Target, glycine cleavage system H protein: MKFTEEHEWLRAEDDVIVVGITEHATTQLGDIVFVELPEVGTTVVKDEEIVVIESVKAASDIMAPIDGEIVEVNTALTDNPGLANDDAIGDGWFFKIKPSDPSQMDGLMDEAAYNKLIS
Starting nanobody, numbered sequentially along the chain: QVQLQESGGGLVQAGGSLRLSCAASGSTSRIYRMGWYRQAPGKQRELLASIISAGRTKYADSVKDRFTISRDNAKNTVYLQINSLKPEDTAVYYCNSRARVEGILTEEYWGQGTQVTVSS

Backbone model:
């Protein structure tokens, strides 16, 4: 499992990467009330904004952590944005991306490095 | 904090061109997206063009053949070249930036706007 400094988590599943935000990120945001997800089939580049999150106290753009194609989005978040708070690492995932360059994963933090970042 | 200052607006005849400029100052190293919007009287503000740090540009369908966004990183300035202007392009044009502020949080900044008026 890999992490970004922007508090995204990335989990490999076969040839795709599942992406969400960490519990630490949901604490910074507070109660999430709106999530705008990208269109499936969209090609994205690293650092392009692809998700909009709004909470009761803050807003955030979530950027693509790697280059690739969006192959699935979690539509449950459209109906129940609070799922991102309630199960951030599990059912609260945001999208799945098929990497165009899998080696971009090598530049990301492992869990130990991420835990040091947030300690 | 980011401050944005637009310039280059004015009165122009239909078919004419203008080049709008937006200079960014302050904490510019955290900016990940710059963009141009416009708002005509009685209309909602609409996105026209954007450019991200990696250089990818995007355009609204209504303007993609006539407008070009570009940037000068050394000057922290983005430009919007607006060609083949029509009376329907009359609006206040706004520069926008989005920047990372802390952790997962991001923030959006707006300029004061510059008026473009296209006469028939």
């Amino acid at each position: 499992m890999k992490f970004t400094e922007e508090h995204e988590w990335l989990r490999a599943e076969d040839d795709v990467i599942v992406v969400g935000i960490t519990e630490h990120a949901t604490t910074q945001l507070g109660d999430i009330v709106f999530v705008e997800l990208p269109e499936v089939g969209t090609t994205v580049v690293k650092d392009e904004e692809i998700v909009v999150i709004e909470s009761v106290k803050a807003a955030s753009d979530i950027m693509a952590p790697i280059d690739g194609e969006i192959v699935e989005v979690n539509t449950a978040l459209t109906d129940n944005p609070g799922l991102a708070n309630d199960d951030a690492i599990g059912d609260g995932w945001f999208f799945k991306i098929k990497p165009s360059d899998p080696s971009q994963m090598d530049g990301l933090m492992d869990e130990a490095a991420y835990n040091k970042l947030i300690s | 904090q980011v401050q944005l200052q637009e310039s280059g607006g004015g009165l122009v005849q239909a078919g004419g061109s203008l080049r709008l400029s937006c200079a960014a100052s302050g904490s510019t190293s955290r900016i990940y997206r710059m963009g141009w919007y416009r708002q005509a009287p009685g209309k909602q503000r609409e996105l026209l063009a954007s450019i991200i740090s990696a250089g990818r540009t995007k355009y609204a369908d209504s303007v993609k053949d006539r407008f070009t966004i570009s940037r000068d990183n050394a000057k922290n300035t983005v430009y919007l070249q607006i060609n083949s202007l029509k009376p329907e392009d009359t609006a206040v044009y706004y520069c926008n930036s989005r920047a990372r502020v802390e952790g997962i949080l991001t923030e959006e900044y707006w300029g004061q706007g510059t008026q473009v008026t296209v006469s028939s």

Everything said here about structure and binding was computed with a structure prediction model, not measured, and may not hold for the real molecules.

## Variant 1: positions 32 and 106

This variant carried p.Tyr32Lys in the first binding loop (CDR1) and p.Thr106Val near the end of the third (CDR3). In the template, Tyr32 packed against the target's Asp61 and Met63 and hydrogen-bonded to Asp61. The Thr106 side chain hydrogen-bonded to the backbone of Asp61.

Regarding the target, the p.Tyr32Lys, p.Thr106Val variant was predicted to be a far worse binder than the template. The model could not place it reliably, so its new contacts are unknown. A likely factor is that valine has no hydroxyl with which to keep Thr106's hydrogen bond.

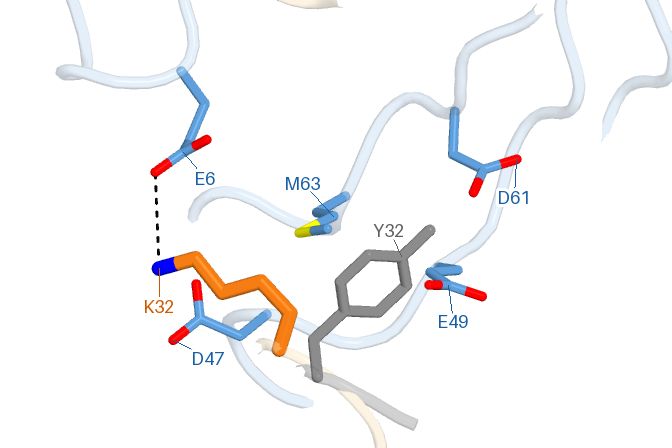
p.Tyr32Lys, with the old side chain in gray, the new one in orange and the target's residues, including Asp61 and Met63, in blue. Throughout, dashed lines are the polar contacts of just the one model drawn; the text counts only contacts that most of the models share.

## Variant 2: positions 54 and 106

Here p.Ala54Gly, in the second loop (CDR2), was combined with p.Thr106Val. Ala54 had only grazed the target's Lys46, whereas Thr106 held the backbone of Asp61.

It was through p.Ala54Gly and p.Thr106Val that the binder was modified, and its predicted affinity for the target fell sharply. Again there was no dependable pose to read. Ala54 had little contact to lose, so the valine is the likelier culprit, though the pair does not prove it.

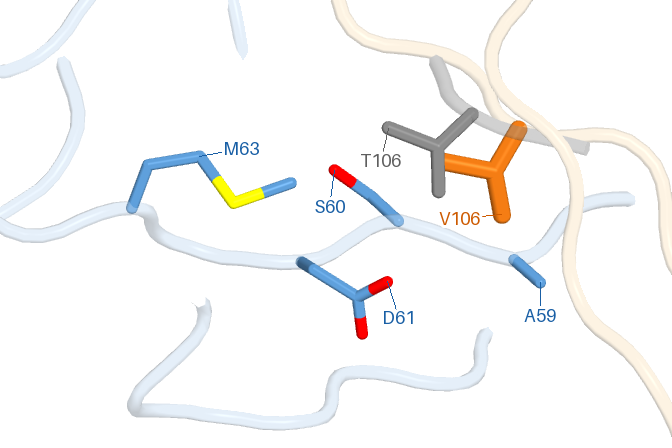
p.Thr106Val beside the target's Ala59, Ser60, Asp61 and Met63.

## Variant 3: positions 32 and 103

The substitutions were p.Tyr32Ile in CDR1 and p.Gly103Thr in CDR3. Tyr32 had its packing on the target's Asp61 and Met63 and its hydrogen bond to Asp61; Gly103 merely brushed His7 and Gln28.

What was modeled in this case was p.Tyr32Ile with p.Gly103Thr, and the pair appeared to impair predicted binding severely. The new interface could not be resolved. Isoleucine is greasy but not aromatic, and losing the ring beside Met63 may have contributed.

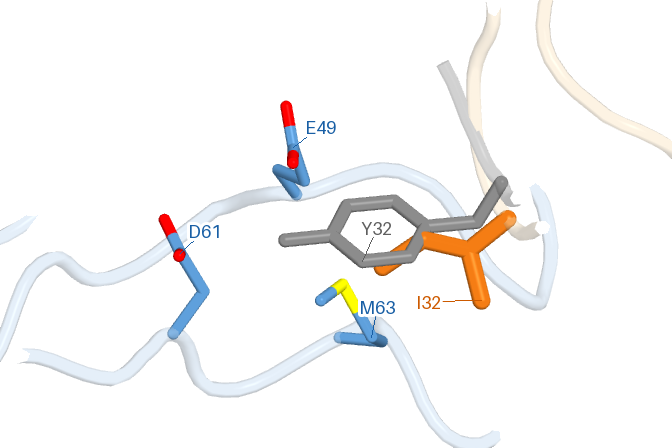
p.Tyr32Ile facing the target's Glu49, Asp61 and Met63.

## Variant 4: positions 98 and 104

Two CDR3 residues changed: p.Arg98Gln and p.Ile104Phe. Arg98 formed a salt bridge with the target's Asp61. Ile104 packed on Ile21, Ala25, Leu29 and Ile62, while its backbone hydrogen-bonded to Gln28 and Ser60.

Quick pass on p.Arg98Gln and p.Ile104Phe: together they seemed to hurt predicted binding badly. No trustworthy arrangement emerged to show where the new side chains went. Glutamine is uncharged and cannot replace the salt bridge to Asp61, which probably mattered.

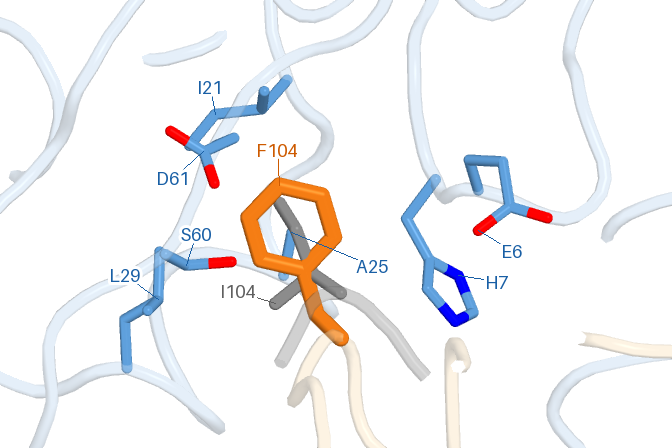
p.Ile104Phe near the target's His7, Ile21, Ala25 and Leu29.

## Variant 5: positions 32 and 98

This variant joined p.Tyr32Asn to p.Arg98Tyr. Both original residues met the target's Asp61, Tyr32 through packing and a hydrogen bond and Arg98 through a salt bridge; Tyr32 also lay on Met63.

Regarding the target, the p.Tyr32Asn, p.Arg98Tyr variant was predicted to be a worse binder than the template. Asn32 packed on Glu49 instead, and Tyr98 found no lasting partner. Arg33 switched its salt bridge from Glu49 to Asp61, Arg30 gained one with Glu6, and Lys58 lost its own with Glu48. The missing positive charge at 98 is a plausible cause.

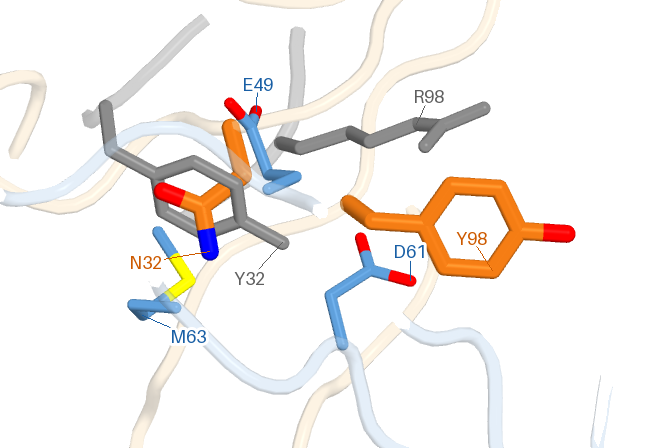
p.Tyr32Asn and p.Arg98Tyr around the target's Glu49, Asp61 and Met63.

## Variant 6: positions 52 and 106

The changes were p.Ile52Thr in CDR2 and p.Thr106Ile in CDR3. Ile52 packed on the target's Glu48, and the Thr106 side chain hydrogen-bonded to the backbone of Asp61.

It was through p.Ile52Thr and p.Thr106Ile that the binder was modified, and its predicted affinity for the target fell. Thr52 made only marginal contact with Glu49. Ile106 packed on Ser60 without the former hydrogen bond, as expected of a side chain with no polar group. Lys58 also lost its salt bridge with Glu48.

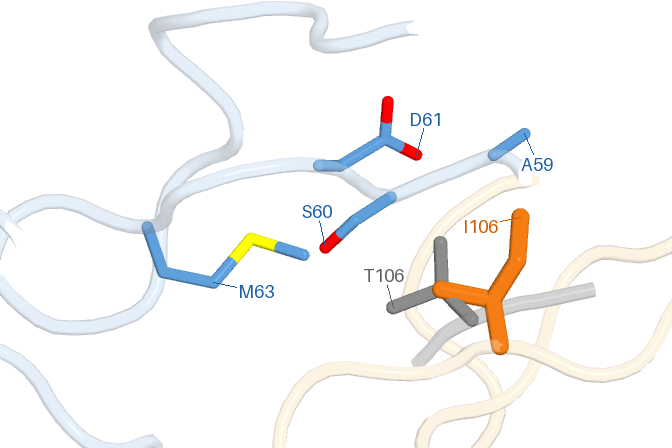
p.Thr106Ile beside the target's Ala59, Ser60 and Asp61.

## Variant 7: positions 52 and 104

Both substitutions replaced isoleucine with a polar residue: p.Ile52Asn and p.Ile104Gln. Ile52 packed on the target's Glu48. Ile104 covered Ile21, Ala25, Leu29 and Ile62, with backbone hydrogen bonds to Gln28 and Ser60.

What was modeled in this case was p.Ile52Asn with p.Ile104Gln, and the pair appeared to impair predicted binding to the target. Asn52 hydrogen-bonded to Glu48 and to the backbone of Glu49. Gln104 touched His7 and Ala25 but no longer Ile21, Leu29 or Ile62. A polar side chain probably suits that greasy patch poorly.

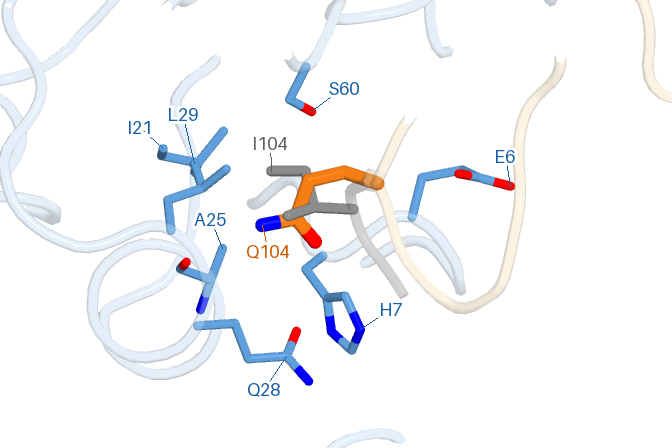
p.Ile104Gln over the target's His7, Ile21, Ala25 and Leu29.

## Variant 8: positions 98 and 104

Here p.Arg98Lys accompanied p.Ile104Phe. As before, Arg98 was salt-bridged to the target's Asp61, and Ile104 sat on Ile21, Ala25, Leu29 and Ile62.

Quick pass on p.Arg98Lys and p.Ile104Phe: together they seemed to help predicted binding, and both were carried into the new template. Lys98 formed salt bridges with Glu49 and Asp61. Phe104 packed on His7, Ala25, Gln28, Leu29 and Ser60, keeping a backbone hydrogen bond to Ser60. Arg30 and Arg33 gained salt bridges with Glu6 and Glu48. The same Phe104 had fared far worse beside Gln98, which suggests that a positive charge at 98 is important.

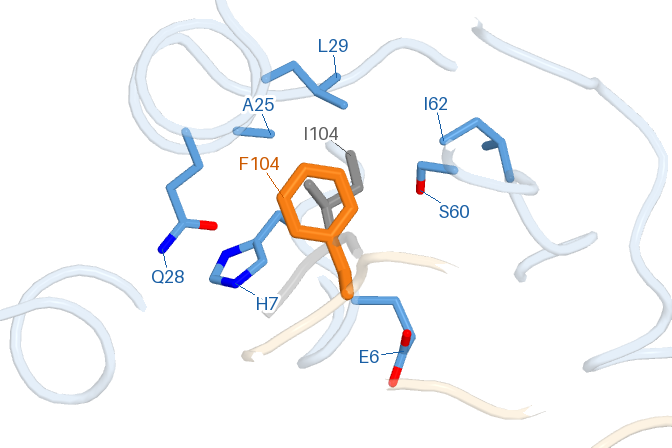
p.Ile104Phe among the target's His7, Ala25, Gln28, Leu29 and Ser60.

## Variant 9: positions 32 and 104

The new template received p.Tyr32Arg and p.Phe104Ser. Tyr32 now packed on the target's Glu49, Asp61 and Met63 and hydrogen-bonded to Asp61; Phe104 covered His7, Ala25, Gln28, Leu29 and Ser60.

Regarding the target, the p.Tyr32Arg, p.Phe104Ser variant was predicted to be a far worse binder than the template. Its binding mode stayed uncertain, so no replacement contacts can be described. Serine is small and polar, and probably could not fill the space left by phenylalanine.

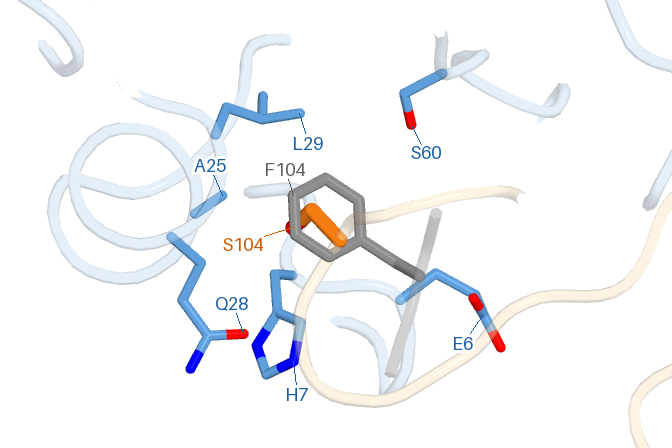
p.Phe104Ser near the target's His7, Ala25, Gln28 and Leu29.

## Variant 10: positions 100 and 104

This variant combined p.Arg100Asp and p.Phe104Lys, both in CDR3. Arg100 formed a salt bridge with the target's Glu6 and hydrogen bonds with Ser60 and the backbone of Asp61. Phe104 lay on the patch from His7 to Leu29.

It was through p.Arg100Asp and p.Phe104Lys that the binder was modified, and its predicted affinity for the target fell sharply. The model settled on no clear placement. Aspartate would set a negative charge near the acidic Glu6, a likely source of repulsion.

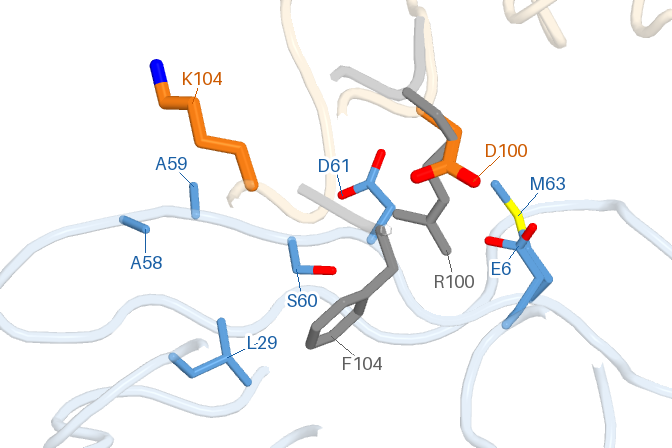
p.Phe104Lys and p.Arg100Asp laid onto the earlier design's pose, near the target's Glu6, Leu29, Ser60 and Asp61.

## Variant 11: positions 52 and 106

The substitutions were p.Ile52Asn and p.Thr106Ile. Ile52 packed on the target's Glu48. Thr106 paired backbone to backbone with Ala59, packed on Ser60 and Asp61, and used its side chain to hydrogen-bond to the backbone of Asp61.

What was modeled in this case was p.Ile52Asn with p.Thr106Ile, and the pair appeared to impair predicted binding to the target. Asn52 hydrogen-bonded to Glu48 and Glu49, while Ile106 kept only packing, on Ala59 and Ser60. Arg33 and Lys58 both lost salt bridges with Glu48, and those lost charge pairings may outweigh what asparagine gained.

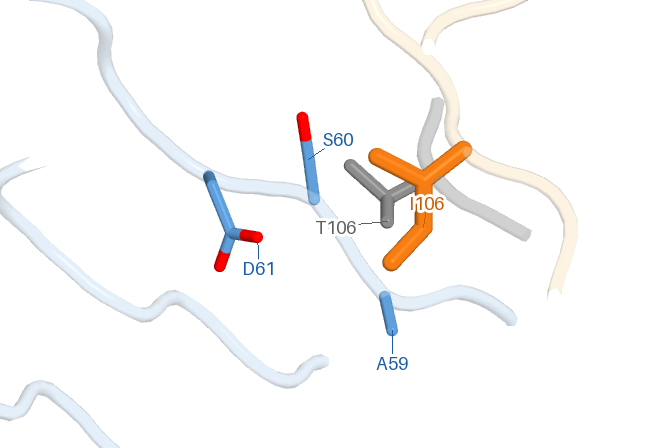
p.Thr106Ile against the target's Ala59, Ser60 and Asp61.

## Variant 12: positions 104 and 106

Here p.Phe104Gly and p.Thr106Leu were introduced together. Phe104 covered the target's His7, Ala25, Gln28 and Leu29, and Thr106 was bonded to Ala59 and Asp61.

Quick pass on p.Phe104Gly and p.Thr106Leu: together they seemed to hurt predicted binding badly. The prediction gave no usable view of the altered loop. Glycine has no side chain to cover the patch, which probably contributed.

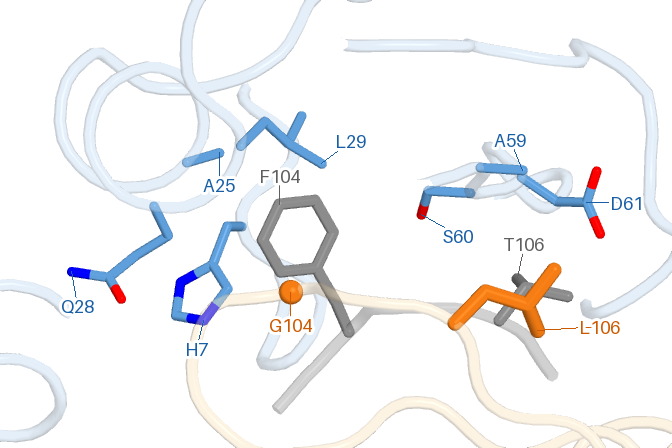
p.Phe104Gly and p.Thr106Leu near the target's Ala25, Leu29, Ala59 and Asp61.

## Variant 13: positions 30 and 106

The changes were p.Arg30His in CDR1 and p.Thr106Lys in CDR3. Arg30 was salt-bridged to the target's Glu6; Thr106 held Ala59 and Asp61 as before.

Regarding the target, the p.Arg30His, p.Thr106Lys variant was predicted to be a worse binder than the template. Lys106 kept the backbone pairing with Ala59 and formed a salt bridge with Asp61, but His30 had no stable contact. Arg33 and Lys58 lost their salt bridges with Glu48. Histidine, usually mostly neutral, is probably a weaker partner for Glu6 than arginine.

## Variant 14: positions 32 and 100

This variant paired p.Tyr32Trp with p.Arg100Lys. Tyr32 packed on the target's Glu49, Asp61 and Met63 and hydrogen-bonded to Asp61. Arg100 bridged to Glu6 and hydrogen-bonded to Ser60 and the backbone of Asp61.

It was through p.Tyr32Trp and p.Arg100Lys that the binder was modified, and its predicted affinity for the target fell sharply. Trp32 kept the packing but not the hydrogen bond. Lys100 kept both hydrogen bonds and packed on Met63, but lost the salt bridge with Glu6. Arg33 also lost its salt bridge with Glu48. These losses point the right way without fully explaining so large a drop.

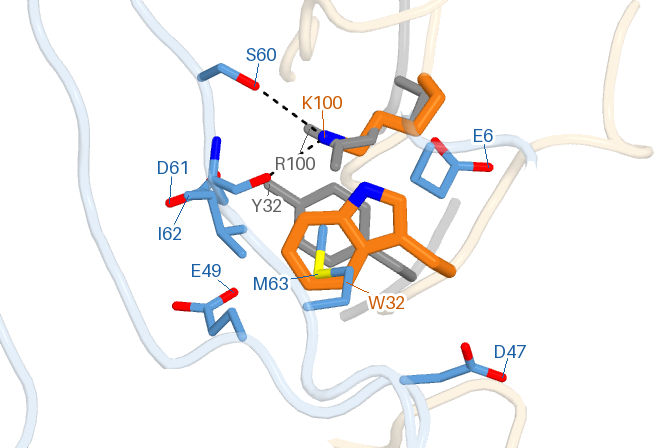
p.Arg100Lys and p.Tyr32Trp near the target's Glu6, Glu49, Asp61 and Met63.

## Variant 15: positions 100 and 106

The substitutions were p.Arg100Asn and p.Thr106Val. Arg100 connected to the target's Glu6, Ser60 and Asp61, and Thr106 to Ala59, Ser60 and Asp61.

What was modeled in this case was p.Arg100Asn with p.Thr106Val, and the pair appeared to impair predicted binding severely. No firm pose was available for comparison. Asparagine carries no charge to pair with Glu6, a probable part of the loss.

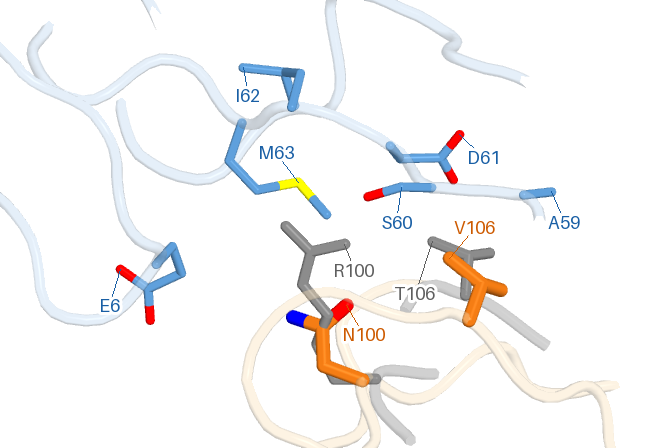
p.Thr106Val and p.Arg100Asn by the target's Glu6, Ala59, Ser60 and Asp61.

## Variant 16: positions 104 and 106

Here p.Phe104Val was combined with p.Thr106Ser. Phe104 packed on the target's His7, Ala25, Gln28, Leu29 and Ser60; Thr106 bonded to Ala59 and Asp61.

Quick pass on p.Phe104Val and p.Thr106Ser: together they seemed to hurt predicted binding. Val104 still reached His7, Ala25, Gln28 and Leu29, with backbone hydrogen bonds to Gln28 and Ser60. Ser106 kept only the backbone pairing with Ala59, and Arg33 lost its salt bridge with Glu48. Valine is smaller than phenylalanine and probably filled the patch less well.

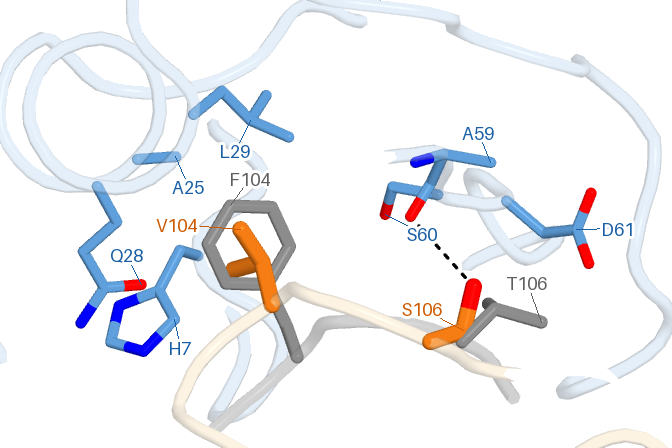
p.Phe104Val and p.Thr106Ser over the target's His7, Ala25, Leu29 and Ala59.

## Variant 17: positions 103 and 105

Two CDR3 neighbors of Phe104 changed: p.Gly103Asp and p.Leu105Phe. Gly103 had no steady contact with the target, and Leu105 packed on Ala58.

Regarding the target, the p.Gly103Asp, p.Leu105Phe variant was predicted to be a better binder than the template, and both substitutions were carried forward. Asp103 still made no steady contact. Phe105 packed on Leu29, Lys57 and Ala58, while Phe104 gained His24 and gave up its packing on Ser60. The larger aromatic side chain at 105 probably covered more of the target, though aspartate's share was not isolated.

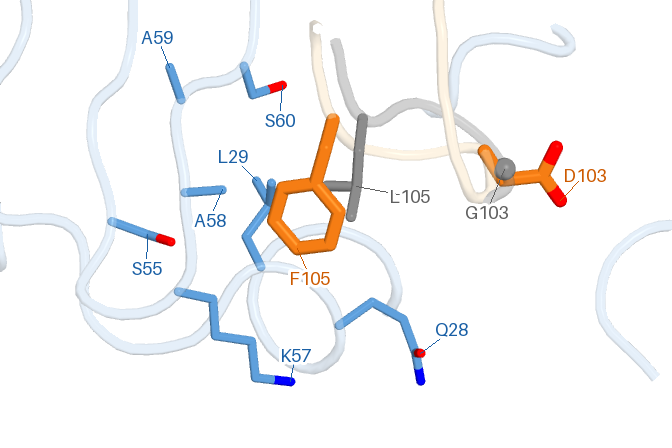
p.Leu105Phe and p.Gly103Asp beside the target's Leu29, Lys57 and Ala58.

## Variant 18: positions 32 and 56

This variant carried p.Tyr32Phe in CDR1 and p.Arg56Ser in CDR2. Tyr32 packed on the target's Glu49, Asp61 and Met63 and hydrogen-bonded to Asp61. Arg56 formed a salt bridge with Glu48, packed on Val45 and Glu48, and hydrogen-bonded to the backbone of Thr43.

It was through p.Tyr32Phe and p.Arg56Ser that the binder was modified, and its predicted affinity for the target held roughly steady, so the template was kept. Phe32 still packed on Glu49 and Met63, while Ser56 scarcely reached Val45. Salt bridges from Arg33 to Glu48 and Lys98 to Asp61 disappeared, and Thr106 gained a hydrogen bond to the Asp61 side chain. The contacts alone do not explain why so many losses cost so little.

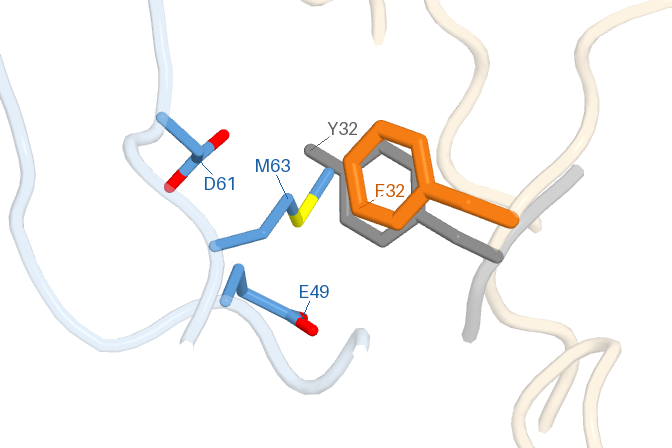
p.Tyr32Phe against the target's Glu49, Asp61 and Met63.

## Variant 19: positions 56 and 98

The substitutions were p.Arg56Met and p.Lys98Tyr. Arg56 held the target's Thr43, Val45 and Glu48, and Lys98 was salt-bridged to Glu49 and Asp61.

What was modeled in this case was p.Arg56Met with p.Lys98Tyr, and the pair appeared to impair predicted binding severely. Met56 still packed on Val45 and Glu48, but Tyr98 made only slight contact with Asp61, and Arg33 lost its salt bridge with Glu48. Removing two positive charges that faced acidic residues probably weakened the interface.

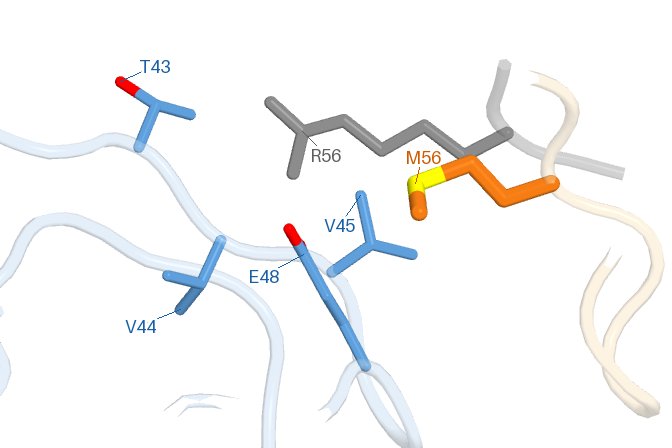
p.Arg56Met near the target's Thr43, Val45 and Glu48.

## The final design

The last template, the product of variants 8 and 17, was the best overall. It differed from the start by p.Arg98Lys, p.Gly103Asp, p.Ile104Phe and p.Leu105Phe, and was predicted to bind far better, with moderate confidence in the modeled interface.

Final nanobody: QVQLQESGGGLVQAGGSLRLSCAASGSTSRIYRMGWYRQAPGKQRELLASIISAGRTKYADSVKDRFTISRDNAKNTVYLQINSLKPEDTAVYYCNSKARVEDFFTEEYWGQGTQVTVSS

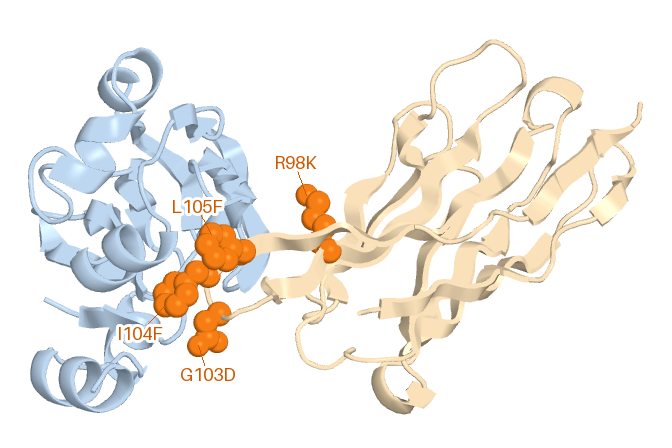
The whole final complex, with the target in pale blue, the binder in pale orange and the side chains changed from the start as orange spheres.

## What this target wants from a binder

The predictions favor a CDR3 that is aromatic at its tip and positively charged beside it. Position 104 faces a patch formed by His7, His24, Ala25 and Gln28, and phenylalanine served it best. Valine, glutamine, serine, glycine and lysine all appeared in weaker variants, though always with a partner substitution. Phenylalanine at 105 adds cover over Leu29, Lys57 and Ala58; its benefit came together with Asp103, which touched nothing steadily.

The target's acidic residues favor positive charge opposite them. Position 98 has the clearest evidence: with Phe104 in place, lysine did well and glutamine very poorly, and tyrosine was in losing pairs twice. Arg100 is best kept near Glu6 and Asp61, since lysine, asparagine and aspartate there all came with large predicted losses. Arg30 faces Glu6, and its one replacement, histidine, came in a weaker pair. Arg33 and Lys58 face Glu48, with Arg33 also reaching Glu49, but neither was itself tested. Arg56 is less certain: serine was tolerated alongside Phe32, while methionine fell in a pair that also lost Lys98.

Position 32 favors tyrosine or perhaps phenylalanine. Lysine, arginine, isoleucine and asparagine all sat in weaker variants, as did tryptophan, so an aromatic ring alone is no guarantee. Thr106 looks worth keeping for its bonds to Ala59 and Asp61, because valine, isoleucine, leucine, lysine and serine each accompanied a loss. Ile52 is also the safer choice: threonine and asparagine came in weaker pairs, even where asparagine gained hydrogen bonds.

The main things to avoid are small or polar side chains at 104, loss of positive charge at 98 or 100, and replacement of Thr106. Most of these substitutions were tested in pairs, so the individual contributions remain uncertain.